# Tuning an antibody Fv against a HicB-like antitoxin

The target is a protein from Gammaproteobacteria containing a HicB-like antitoxin domain, of the kind found in toxin-antitoxin systems. The binding site spans several strands with an exposed tyrosine, a cluster of acidic side chains and a largely hydrophobic helical patch.

Target sequence: MLFPALVEIDADGSASGYFPDVTGCYFAGDTPEQTLQDAQSALHAHFELMAEKGLLIPEPAQHWQQEFSQPGVWIYVDIDVTRYLGKSERINITMPHLLIEKIDKMVSNNARYSSRSHFLAEAARKALVS

Starting Fv: VH: QVQLQESGPGLVKPSETLSLTCTVSGFSVSDYAWHWVRQAPGKGLEWLGVILDDWFDYYNTPFTSRLTISVDTSKNQFSLKLSSVTAADTAVYYCARDLIYYFAHWGQGTLVTVSS VL: EIVLTQSPDFQSVTPKEKVTITCRASQSVGHYLHWYQQKPDQSPKLLIKHRKKLQSGIPSRFSGSGSGTDFTLTINSLEAEDAATYYCQQQQDFPSTFGQGTKLEIK

Predicted complex (target, then binder):
Amino acid sequence: MLFPALVEIDADGSASGYFPDVTGCYFAGDTPEQTLQDAQSALHAHFELMAEKGLLIPEPAQHWQQEFSQPGVWIYVDIDVTRYLGKSERINITMPHLLIEKIDKMVSNNARYSSRSHFLAEAARKALVS
Amino acid sequence: QVQLQESGPGLVKPSETLSLTCTVSGFSVSDYAWHWVRQAPGKGLEWLGVILDDWFDYYNTPFTSRLTISVDTSKNQFSLKLSSVTAADTAVYYCARDLIYYFAHWGQGTLVTVSS
Amino acid sequence: EIVLTQSPDFQSVTPKEKVTITCRASQSVGHYLHWYQQKPDQSPKLLIKHRKKLQSGIPSRFSGSGSGTDFTLTINSLEAEDAATYYCQQQQDFPSTFGQGTKLEIK
């Protein structure tokens, strides 16, 4: 899974940055290679902690570079998230048709949500944390 | 312009609960980790704890039994409750925003005095 | 817990001189060591982030260096406005910790 990261690179080649989709996940390094290694390690550590707490890991948004005007360089960090997802189960649910239409429109118009299932899981998570 | 502002009672009686709120403007409280730091009169800075959204918190070892940090996303605030206070808890209390593990944004601080 | 020990605790300094403040960690700190300036009745102000990176708006006379357990804040040509207390801080590991502070006064 590819996560976009915003990186500030200094004149001596050191760098630091964060993942806009993964709040509080930060990294730094003295070289580009060390910076990338720390970025991958930071994602794994962050997702491991989220999984231990029973949380769904975030999905990366599309088009961050077009919607996010901040100084820095964008990179994409690829990690295997399989061990953080838990087993997904298929369930059958019944919902009012108009609510389904509103959800599908939100998903098609908002890069934050990759699917109807993703939207519903996020909504359930927010409702369970009060 | 000020983006973080501490608020709460300036005087708290011993054995009671100290309760402070940090109001955040210009940012969503859900987008960053938030810290509390205090400074007793004439003393150094003491880190109290951190909260990230509603799922991660960490408190400094002396405070693990007395300290609660919480977030109210509807008011864009986070708060501190410190129970069973004594005169040793008299300090200026600061809230701070975490970005890449440093604190570039601080509140102005609020003095809390613990006295009979 | 990573304990940070600053040296000196106090220094009286003459304007235009070079000032060096050290911070020693009880165990290795990676990138997340920072320096703050605090004047009386003010909030701490970030000077140096990630060991050596100058915060935006901070004068270039301030610099940071070091790695592992030994870190240094340098003021290359002290100005009267630099009279303050200076703190190092680490957030490599929780709990985050501050050094005890170094107070600079102008002679």
């Amino acid at each position: 899974m590819l996560f976009p990261a915003l990186v500030e690179i200094d004149a001596d080649g050191s760098a630091s940055g964060y993942f806009p989709d993964v709040t509080g996940c930060y990294f730094a390094g003295d070289t580009p290679e060390q910076t990338l290694q720390d970025a991958q390690s930071a994602l794994h550590a962050h997702f491991e902690l989220m999984a231990e707490k029973g949380l769904l890991i975030p999905e990366p948004a599309q088009h961050w570079q077009q919607e996010f005007s901040q100084p820095g360089v964008w990179i994409y960090v690829d990690i295997d998230v399989t061990r953080y997802l838990g087993k997904s189960e298929r369930i059958n649910i019944t919902m009012p048709h108009l609510l389904i239409e509103k959800i599908d429109k939100m998903v098609s118009n908002n890069a934050r949500y990759s699917s109807r299932s993703h939207f519903l899981a996020e909504a359930a998570r927010k409702a369970l944390v009060s | 312009q000020v983006q973080l502002q501490e608020s709460g009672p300036g005087l708290v009686k011993p054995s009671e609960t100290l309760s402070l709120t940090c109001t955040v403007s210009g940012f969503s409280v859900s987008d960053y980790a938030w810290h509390w730091v205090r400074q007793a009169p004439g003393k150094g800075l003491e880190w109290l704890g951190v909260i990230l959204d509603d799922w991660f918190d960490y408190y400094n070892t002396p405070f693990t039994s007395r300290l609660t940090i919480s977030v109210d996303t509807s008011k864009n605030q986070f708060s501190l409750k410190l129970s069973s206070v004594t005169a040793a808890d008299t300090a200026v209390y600061y809230c701070a925003r975490d970005l890449i593990y440093y604190f570039a944004h601080w509140g102005q601080g609020t003095l809390v005095t613990v006295s009979s | 817990e990573i304990v940070l020990t600053q040296s000196p605790d106090f220094q009286s300094v003459t304007p235009k001189e070079k000032v060096t403040i050290t911070c020693r960690a009880s165990q290795s700190v990676g990138h997340y060591l920072h320096w703050y300036q605090q004047k009386p009745d003010q909030s701490p102000k970030l000077l140096i982030k990630h060991r050596k990176k100058l915060q935006s708006g901070i004068p270039s006379r301030f610099s940071g260096s070091g790695s592992g357990t030994d870190f240094t804040l340098t003021i290359n040509s002290l100005e009267a406005e630099d009279a303050a207390t200076y703190y190092c801080q680490q957030q490599q590991d929780f709990p985050s910790t501050f050094g005890q502070g170094t107070k600079l006064e102008i002679k």

Binder residues carry the prefix HC (heavy chain) or LC (light chain), and unprefixed residues belong to the target. Numbering runs sequentially along each chain. All structures are computed, and every statement about binding is a prediction drawn from a modeled interface, not a measurement.

At the start, the third HC binding loop gathers around target Y26, HC W55 lies against the helical patch, and the second LC loop faces target D10, D12 and D30. Each step applies its swaps to the best design so far.

## Step 1: HC L99G and LC Y32Q

With HC L99G and LC Y32Q, predicted affinity falls sharply. Beforehand, HC L99 rests against target Y26, while LC Y32 hydrogen-bonds to D38 and the backbone of A28. The variant cannot be placed reliably, so its contacts are unknown. Glycine removes a hydrophobic side chain and glutamine an aromatic ring, and either loss could be responsible. The starting design stays.

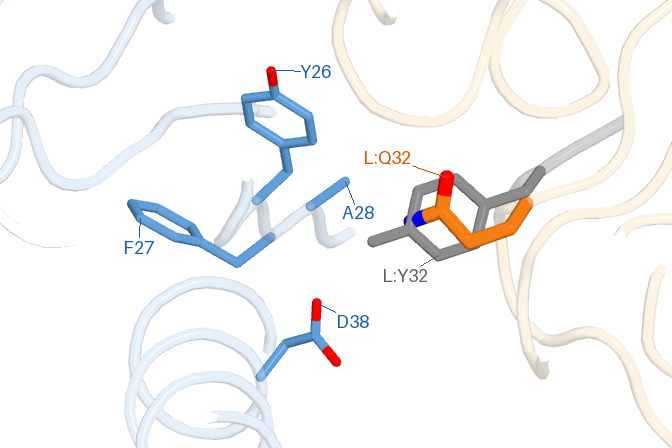
LC Y32Q beside target Y26, F27, A28 and D38, with the old side chain gray, the new one orange and target residues blue. In every panel, a dashed line is a polar contact in that particular model; a bond that most other predictions lack is treated as absent in the text.

## Step 2: HC W55L and HC D98Y

The design carrying HC W55L and HC D98Y ranks far lower and is set aside. HC W55 originally covers target H46, L49, M50, K53 and L55, and the HC D98 backbone hydrogen-bonds to Y26. No dependable binding geometry emerges afterward. Leucine may be too small for the patch, or tyrosine too bulky for the loop.

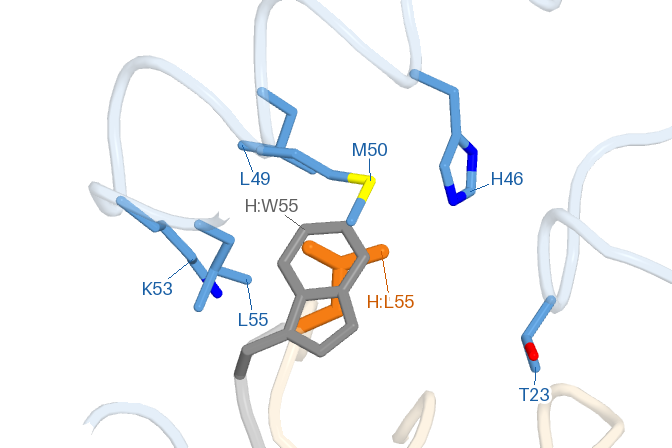
HC W55L with target H46, L49, M50, K53 and L55.

## Step 3: LC K53R and LC P95L

Predicted affinity rises when LC K53R and LC P95L are introduced.

The lysine at LC 53 forms a salt bridge with target D10. Arginine keeps it, adds one to E8, and hydrogen-bonds to S16 and the E8 backbone. Its broad guanidinium group can serve several acceptors at once, which suits this acidic surface.

Nearby, LC K49 now pairs with E8, LC H50 bonds to S16 and HC I100 reaches Y18. In exchange, HC D54 leaves V129, HC L99 leaves Y26 and LC K52 loses D30. LC 95 makes no lasting target contact in either form, so arginine is the likelier contributor, though it is not tested alone. Both swaps carry forward.

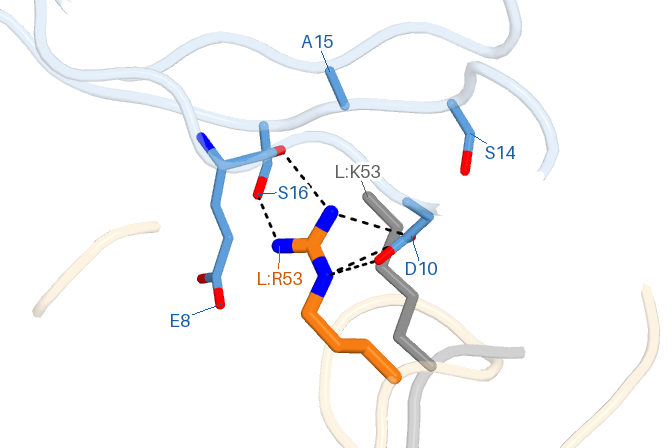
LC K53R with target E8, D10, S14 and S16.

## Step 4: HC Y101V and LC R51K

Pairing HC Y101V with LC R51K brings a large fall in predicted affinity. HC Y101 lies against target Y26 and LC R51 pairs with D30 before the swaps, but the variant has no trustworthy placement. Valine offers less packing surface, and lysine keeps the charge with less reach, so either could matter. Neither is kept.

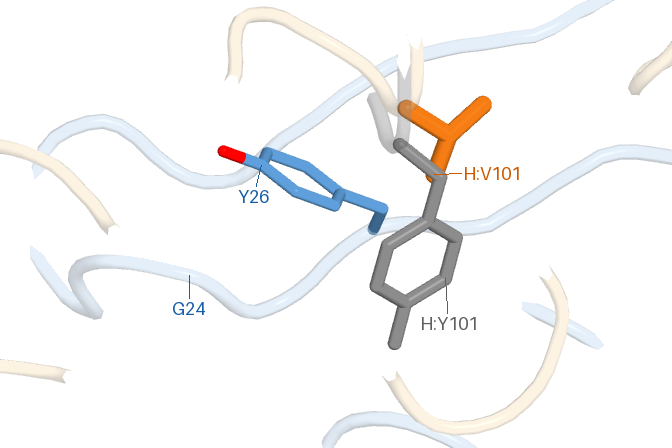
HC Y101V near target G24 and Y26.

## Step 5: HC D31Y and HC L52S

HC D31Y and HC L52S together rank far lower and are dropped. HC D31 only grazes target T23, whereas HC L52 sits against T23 and G24. The new complex is too uncertain to read. Small, polar serine plausibly gives up the leucine's packing, although the added tyrosine may also interfere.

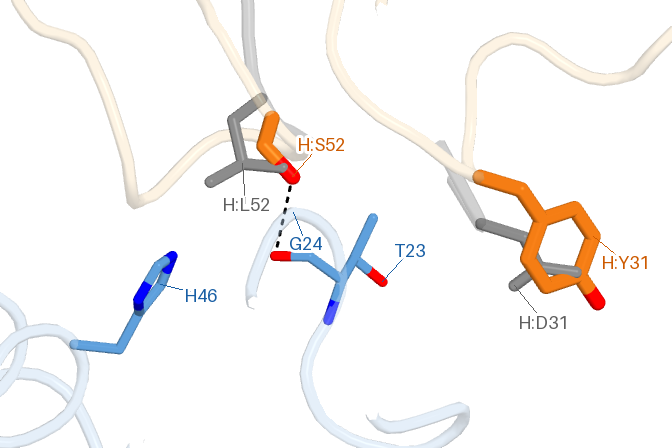
HC L52S and HC D31Y with target T23, G24 and H46.

## Step 6: HC Y32V and HC Y101F

After HC Y32V and HC Y101F, predicted affinity falls steeply. HC 32 remains marginal, brushing target T23 and now Y26, and phenylalanine at HC 101 still packs against Y26. LC Y32 even gains a hydrogen bond to D38, and LC F94 meets G24. These contacts do not explain the fall. The step 3 design stays.

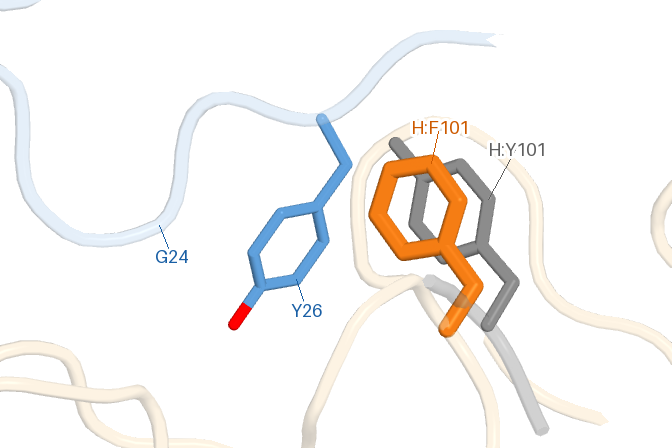
HC Y101F beside target G24 and Y26.

## Step 7: HC W55M and LC H50E

Combining HC W55M with LC H50E ranks far lower, and both are discarded. The swaps remove the indole from the helical patch and the histidine that hydrogen-bonds to target S16. Without a reliable model, the reasons are inferences: flexible methionine may replace a flat ring poorly, and glutamate may be repelled by target E8 and D10.

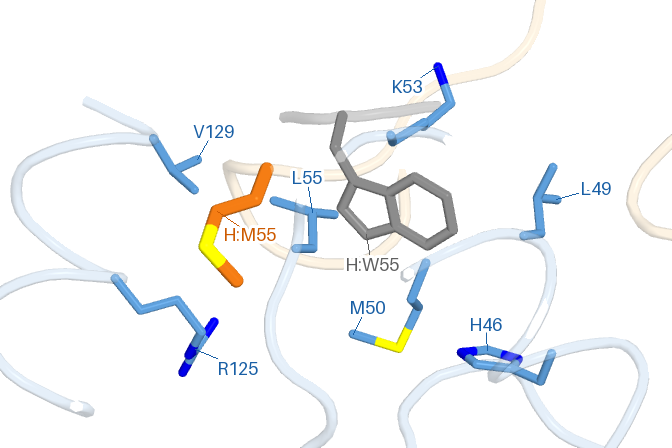
HC W55M with target H46, L49, M50, K53 and L55.

## Step 8: HC W55G and LC R53K

HC W55G and the reversion LC R53K send predicted affinity far down. Glycine leaves the helical patch and only skims target V129. The restored lysine pairs with D10 and bonds to S14, but lacks arginine's links to E8 and S16.

The Fv shifts, bringing HC D57 to target K53 and HC Y58 to L49, while HC L99 and HC I100 lose Y18. Both ends of the interface change, so neither swap can take sole blame. Neither is kept.

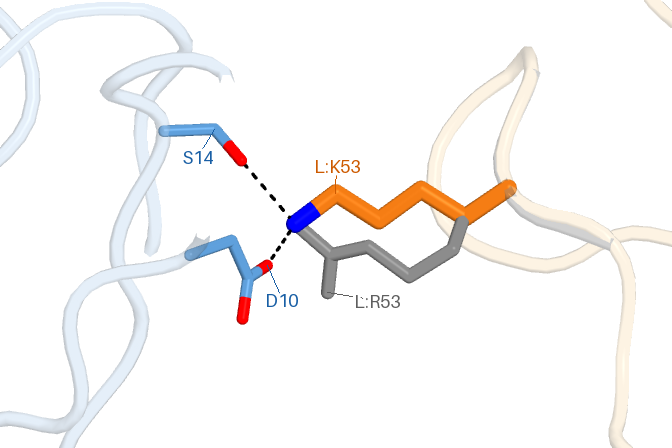
LC R53K with target D10 and S14, the old binder overlaid on the new pose.

## Step 9: HC D31G and HC D98N

The variant with HC D31G and HC D98N ranks far below the best design so far and is dropped. HC G31 turns a glancing contact with target T23 into a backbone hydrogen bond. HC N98 hydrogen-bonds to Y26, but without the aspartate's backbone bond and packing, while LC F94 gains contact with G24 and Y26. The contacts hardly account for so large a loss; perhaps the aspartate helps hold its loop in shape.

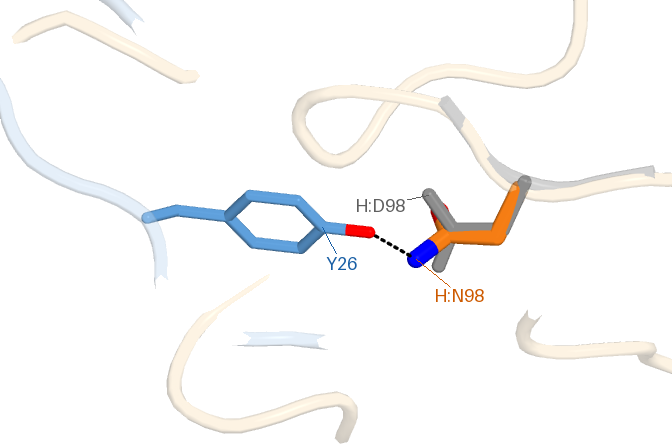
HC D98N and target Y26, the old binder overlaid on the new pose.

## Step 10: HC D98W and LC Y32F

With HC D98W and LC Y32F, predicted affinity falls heavily, and neither is retained. The original residues hydrogen-bond to target Y26 and A28, respectively; the variant yields no credible arrangement. Tryptophan may crowd the space around Y26, and phenylalanine lacks the hydroxyl that reaches the A28 backbone.

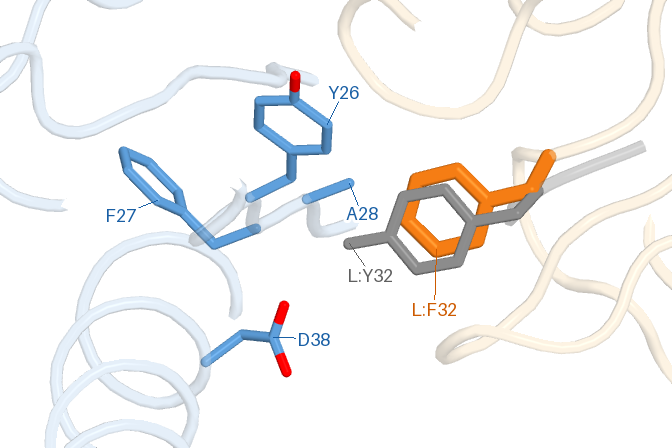
LC Y32F with target Y26, F27, A28 and D38.

## Step 11: HC A33P and LC F94H

The design with HC A33P and LC F94H ranks higher. Where HC A33 scarcely reaches target T23, proline packs against G24 and Y26. LC 94 trades contact with L49 for packing against G24 and a hydrogen bond to its backbone, which histidine's ring nitrogen permits and phenylalanine cannot offer. HC D98 also adds a hydrogen bond to Y26.

Glycine leaves the target backbone accessible, so these compact rings plausibly fit well around G24. Their separate contributions are unknown, and both carry forward.

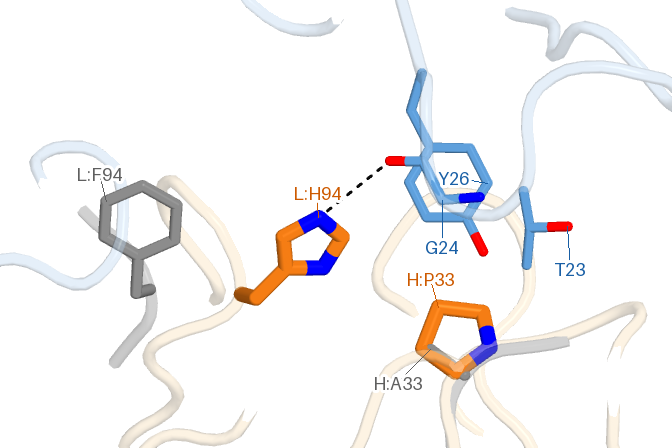
HC A33P and LC F94H with target T23, G24 and Y26, the old binder overlaid on the new pose.

## Step 12: HC F56Y and HC I100W

HC F56Y and HC I100W lower predicted affinity greatly. HC Y56 keeps target L49 and adds target K53. HC I100 lies across S16, G17, Y18 and Y26, whereas tryptophan touches E8 and Y26. Despite gains elsewhere, including a bond from HC Y101 to the Y26 backbone, HC D98 loses contacts with Y26 and HC S30 loses its bond to T23. The indole may be too large for this surface. The step 11 design stays.

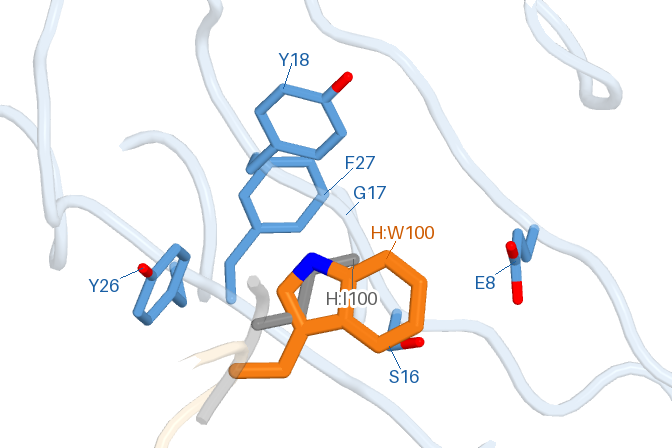
HC I100W with target E8, S16, G17, Y18 and Y26.

## Step 13: HC Y101S and LC Q91Y

Introducing HC Y101S and LC Q91Y gives a design that ranks lower and is not kept. Serine still touches target Y26, and LC Y91 joins it there, where glutamine made no stable contact. However, the Fv shifts, pulling HC P33 off G24 and Y26 and HC S30 out of its bond to T23. The fall is milder than with other HC 101 swaps, perhaps because the new tyrosine partly replaces the lost one.

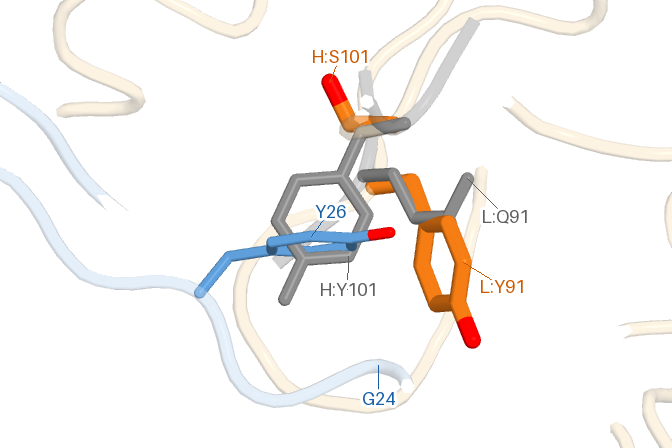
HC Y101S and LC Q91Y with target G24 and Y26, the old binder overlaid on the new pose.

## Step 14: LC H31L and LC Y32F

Under LC H31L and LC Y32F, predicted affinity falls sharply. Leucine preserves the histidine's contacts with target A28 and G29. Phenylalanine lies against F27 and A28 but cannot bond to the A28 backbone. The links from HC I100 to S16, LC K49 to E8 and LC K52 to S14 also disappear. The missing hydroxyl is a plausible cause, consistent with step 10, though not isolated. Both swaps are dropped.

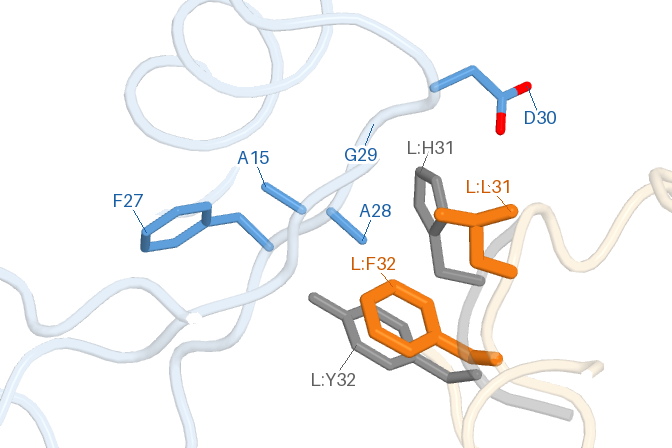
LC H31L and LC Y32F with target F27, A28 and G29, the old binder overlaid on the new pose.

## Step 15: HC W55L and HC Y101V

HC W55L plus HC Y101V ranks far lower and is set aside. Aromatic rings on the helical patch and on target Y26 give way to smaller aliphatic groups. As in steps 2 and 4, no reliable complex results, suggesting that hydrophobicity alone is insufficient at one or both positions.

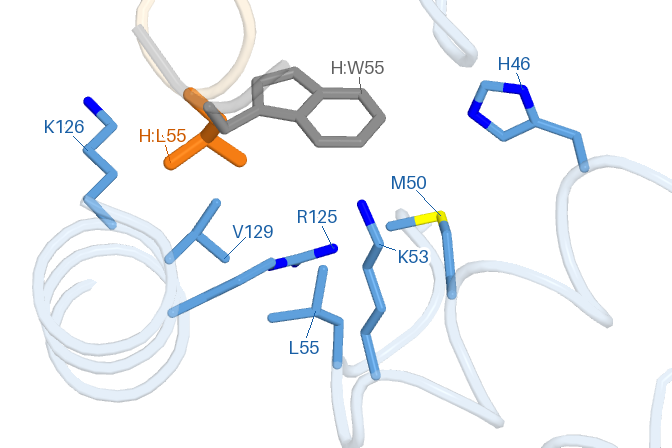
HC W55L with target H46, M50, K53 and L55.

## Step 16: HC I100W and HC Y101F

For HC I100W with HC Y101F, predicted affinity falls a long way. Tryptophan keeps target G17, Y18 and Y26 but loses S16, and phenylalanine stays against Y26. LC Y32 gains contacts with F27 and D38, while polar links from HC S30 to T23, HC D98 to Y26 and LC K49 to E8 are lost. As in step 12, bulk at HC 100 may disturb surrounding bonds. Neither swap is kept.

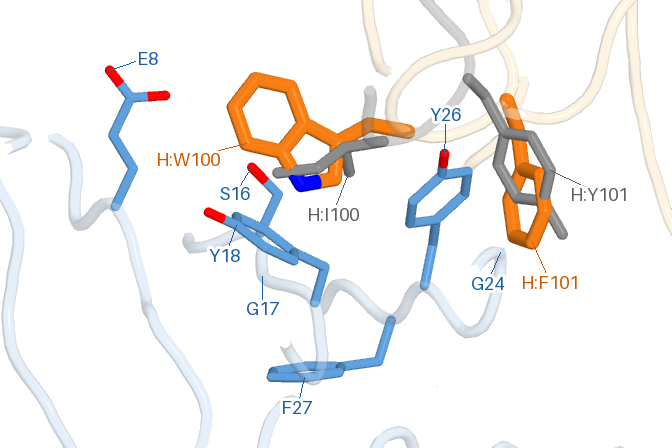
HC I100W and HC Y101F with target S16, G17, Y18 and Y26.

## The resulting design

The best design overall comes from step 11 and carries HC A33P, LC K53R, LC F94H and LC P95L. It ranks far higher than the start, with moderate confidence in its predicted interface.

Final Fv: VH: QVQLQESGPGLVKPSETLSLTCTVSGFSVSDYPWHWVRQAPGKGLEWLGVILDDWFDYYNTPFTSRLTISVDTSKNQFSLKLSSVTAADTAVYYCARDLIYYFAHWGQGTLVTVSS VL: EIVLTQSPDFQSVTPKEKVTITCRASQSVGHYLHWYQQKPDQSPKLLIKHRKRLQSGIPSRFSGSGSGTDFTLTINSLEAEDAATYYCQQQQDHLSTFGQGTKLEIK

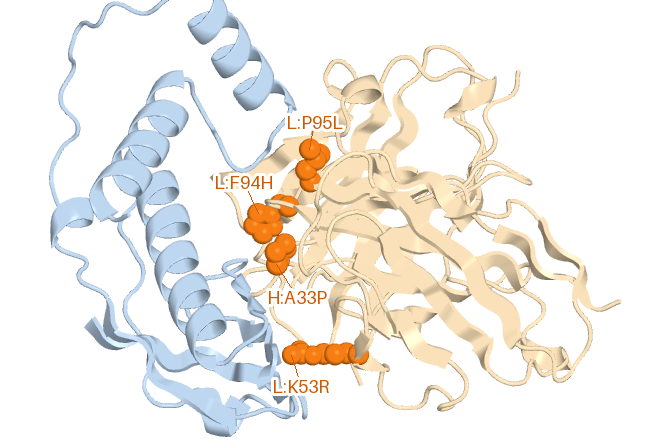
The final complex, with the target pale blue, the binder pale orange and side chains that differ from the start as orange spheres.

## What this target wants from a binder

Because the swaps come in pairs, preferences at single positions remain inferences. Around target G24 and Y26, the predictions favor a close fit: compact rings at HC P33 and LC H94, aspartate at HC 98, a medium-sized branched side chain at HC I100 and tyrosine at HC 101, with HC L52 against neighboring T23.

On the helical patch they favor the broad indole of HC W55, and at target A28 the hydrogen-bonding ring of LC Y32. Opposite target E8, D10, D12 and D30, they favor positive charge from LC K49, LC R51, LC K52 and LC R53, with LC H50 bonding to S16.

The predictions argue against shrinking HC W55, enlarging HC D98 or HC I100, and adding negative charge near the acidic cluster. Even conservative swaps such as HC D98N, HC Y101F and LC Y32F deserve caution, since each appears only in designs with much lower predicted affinity.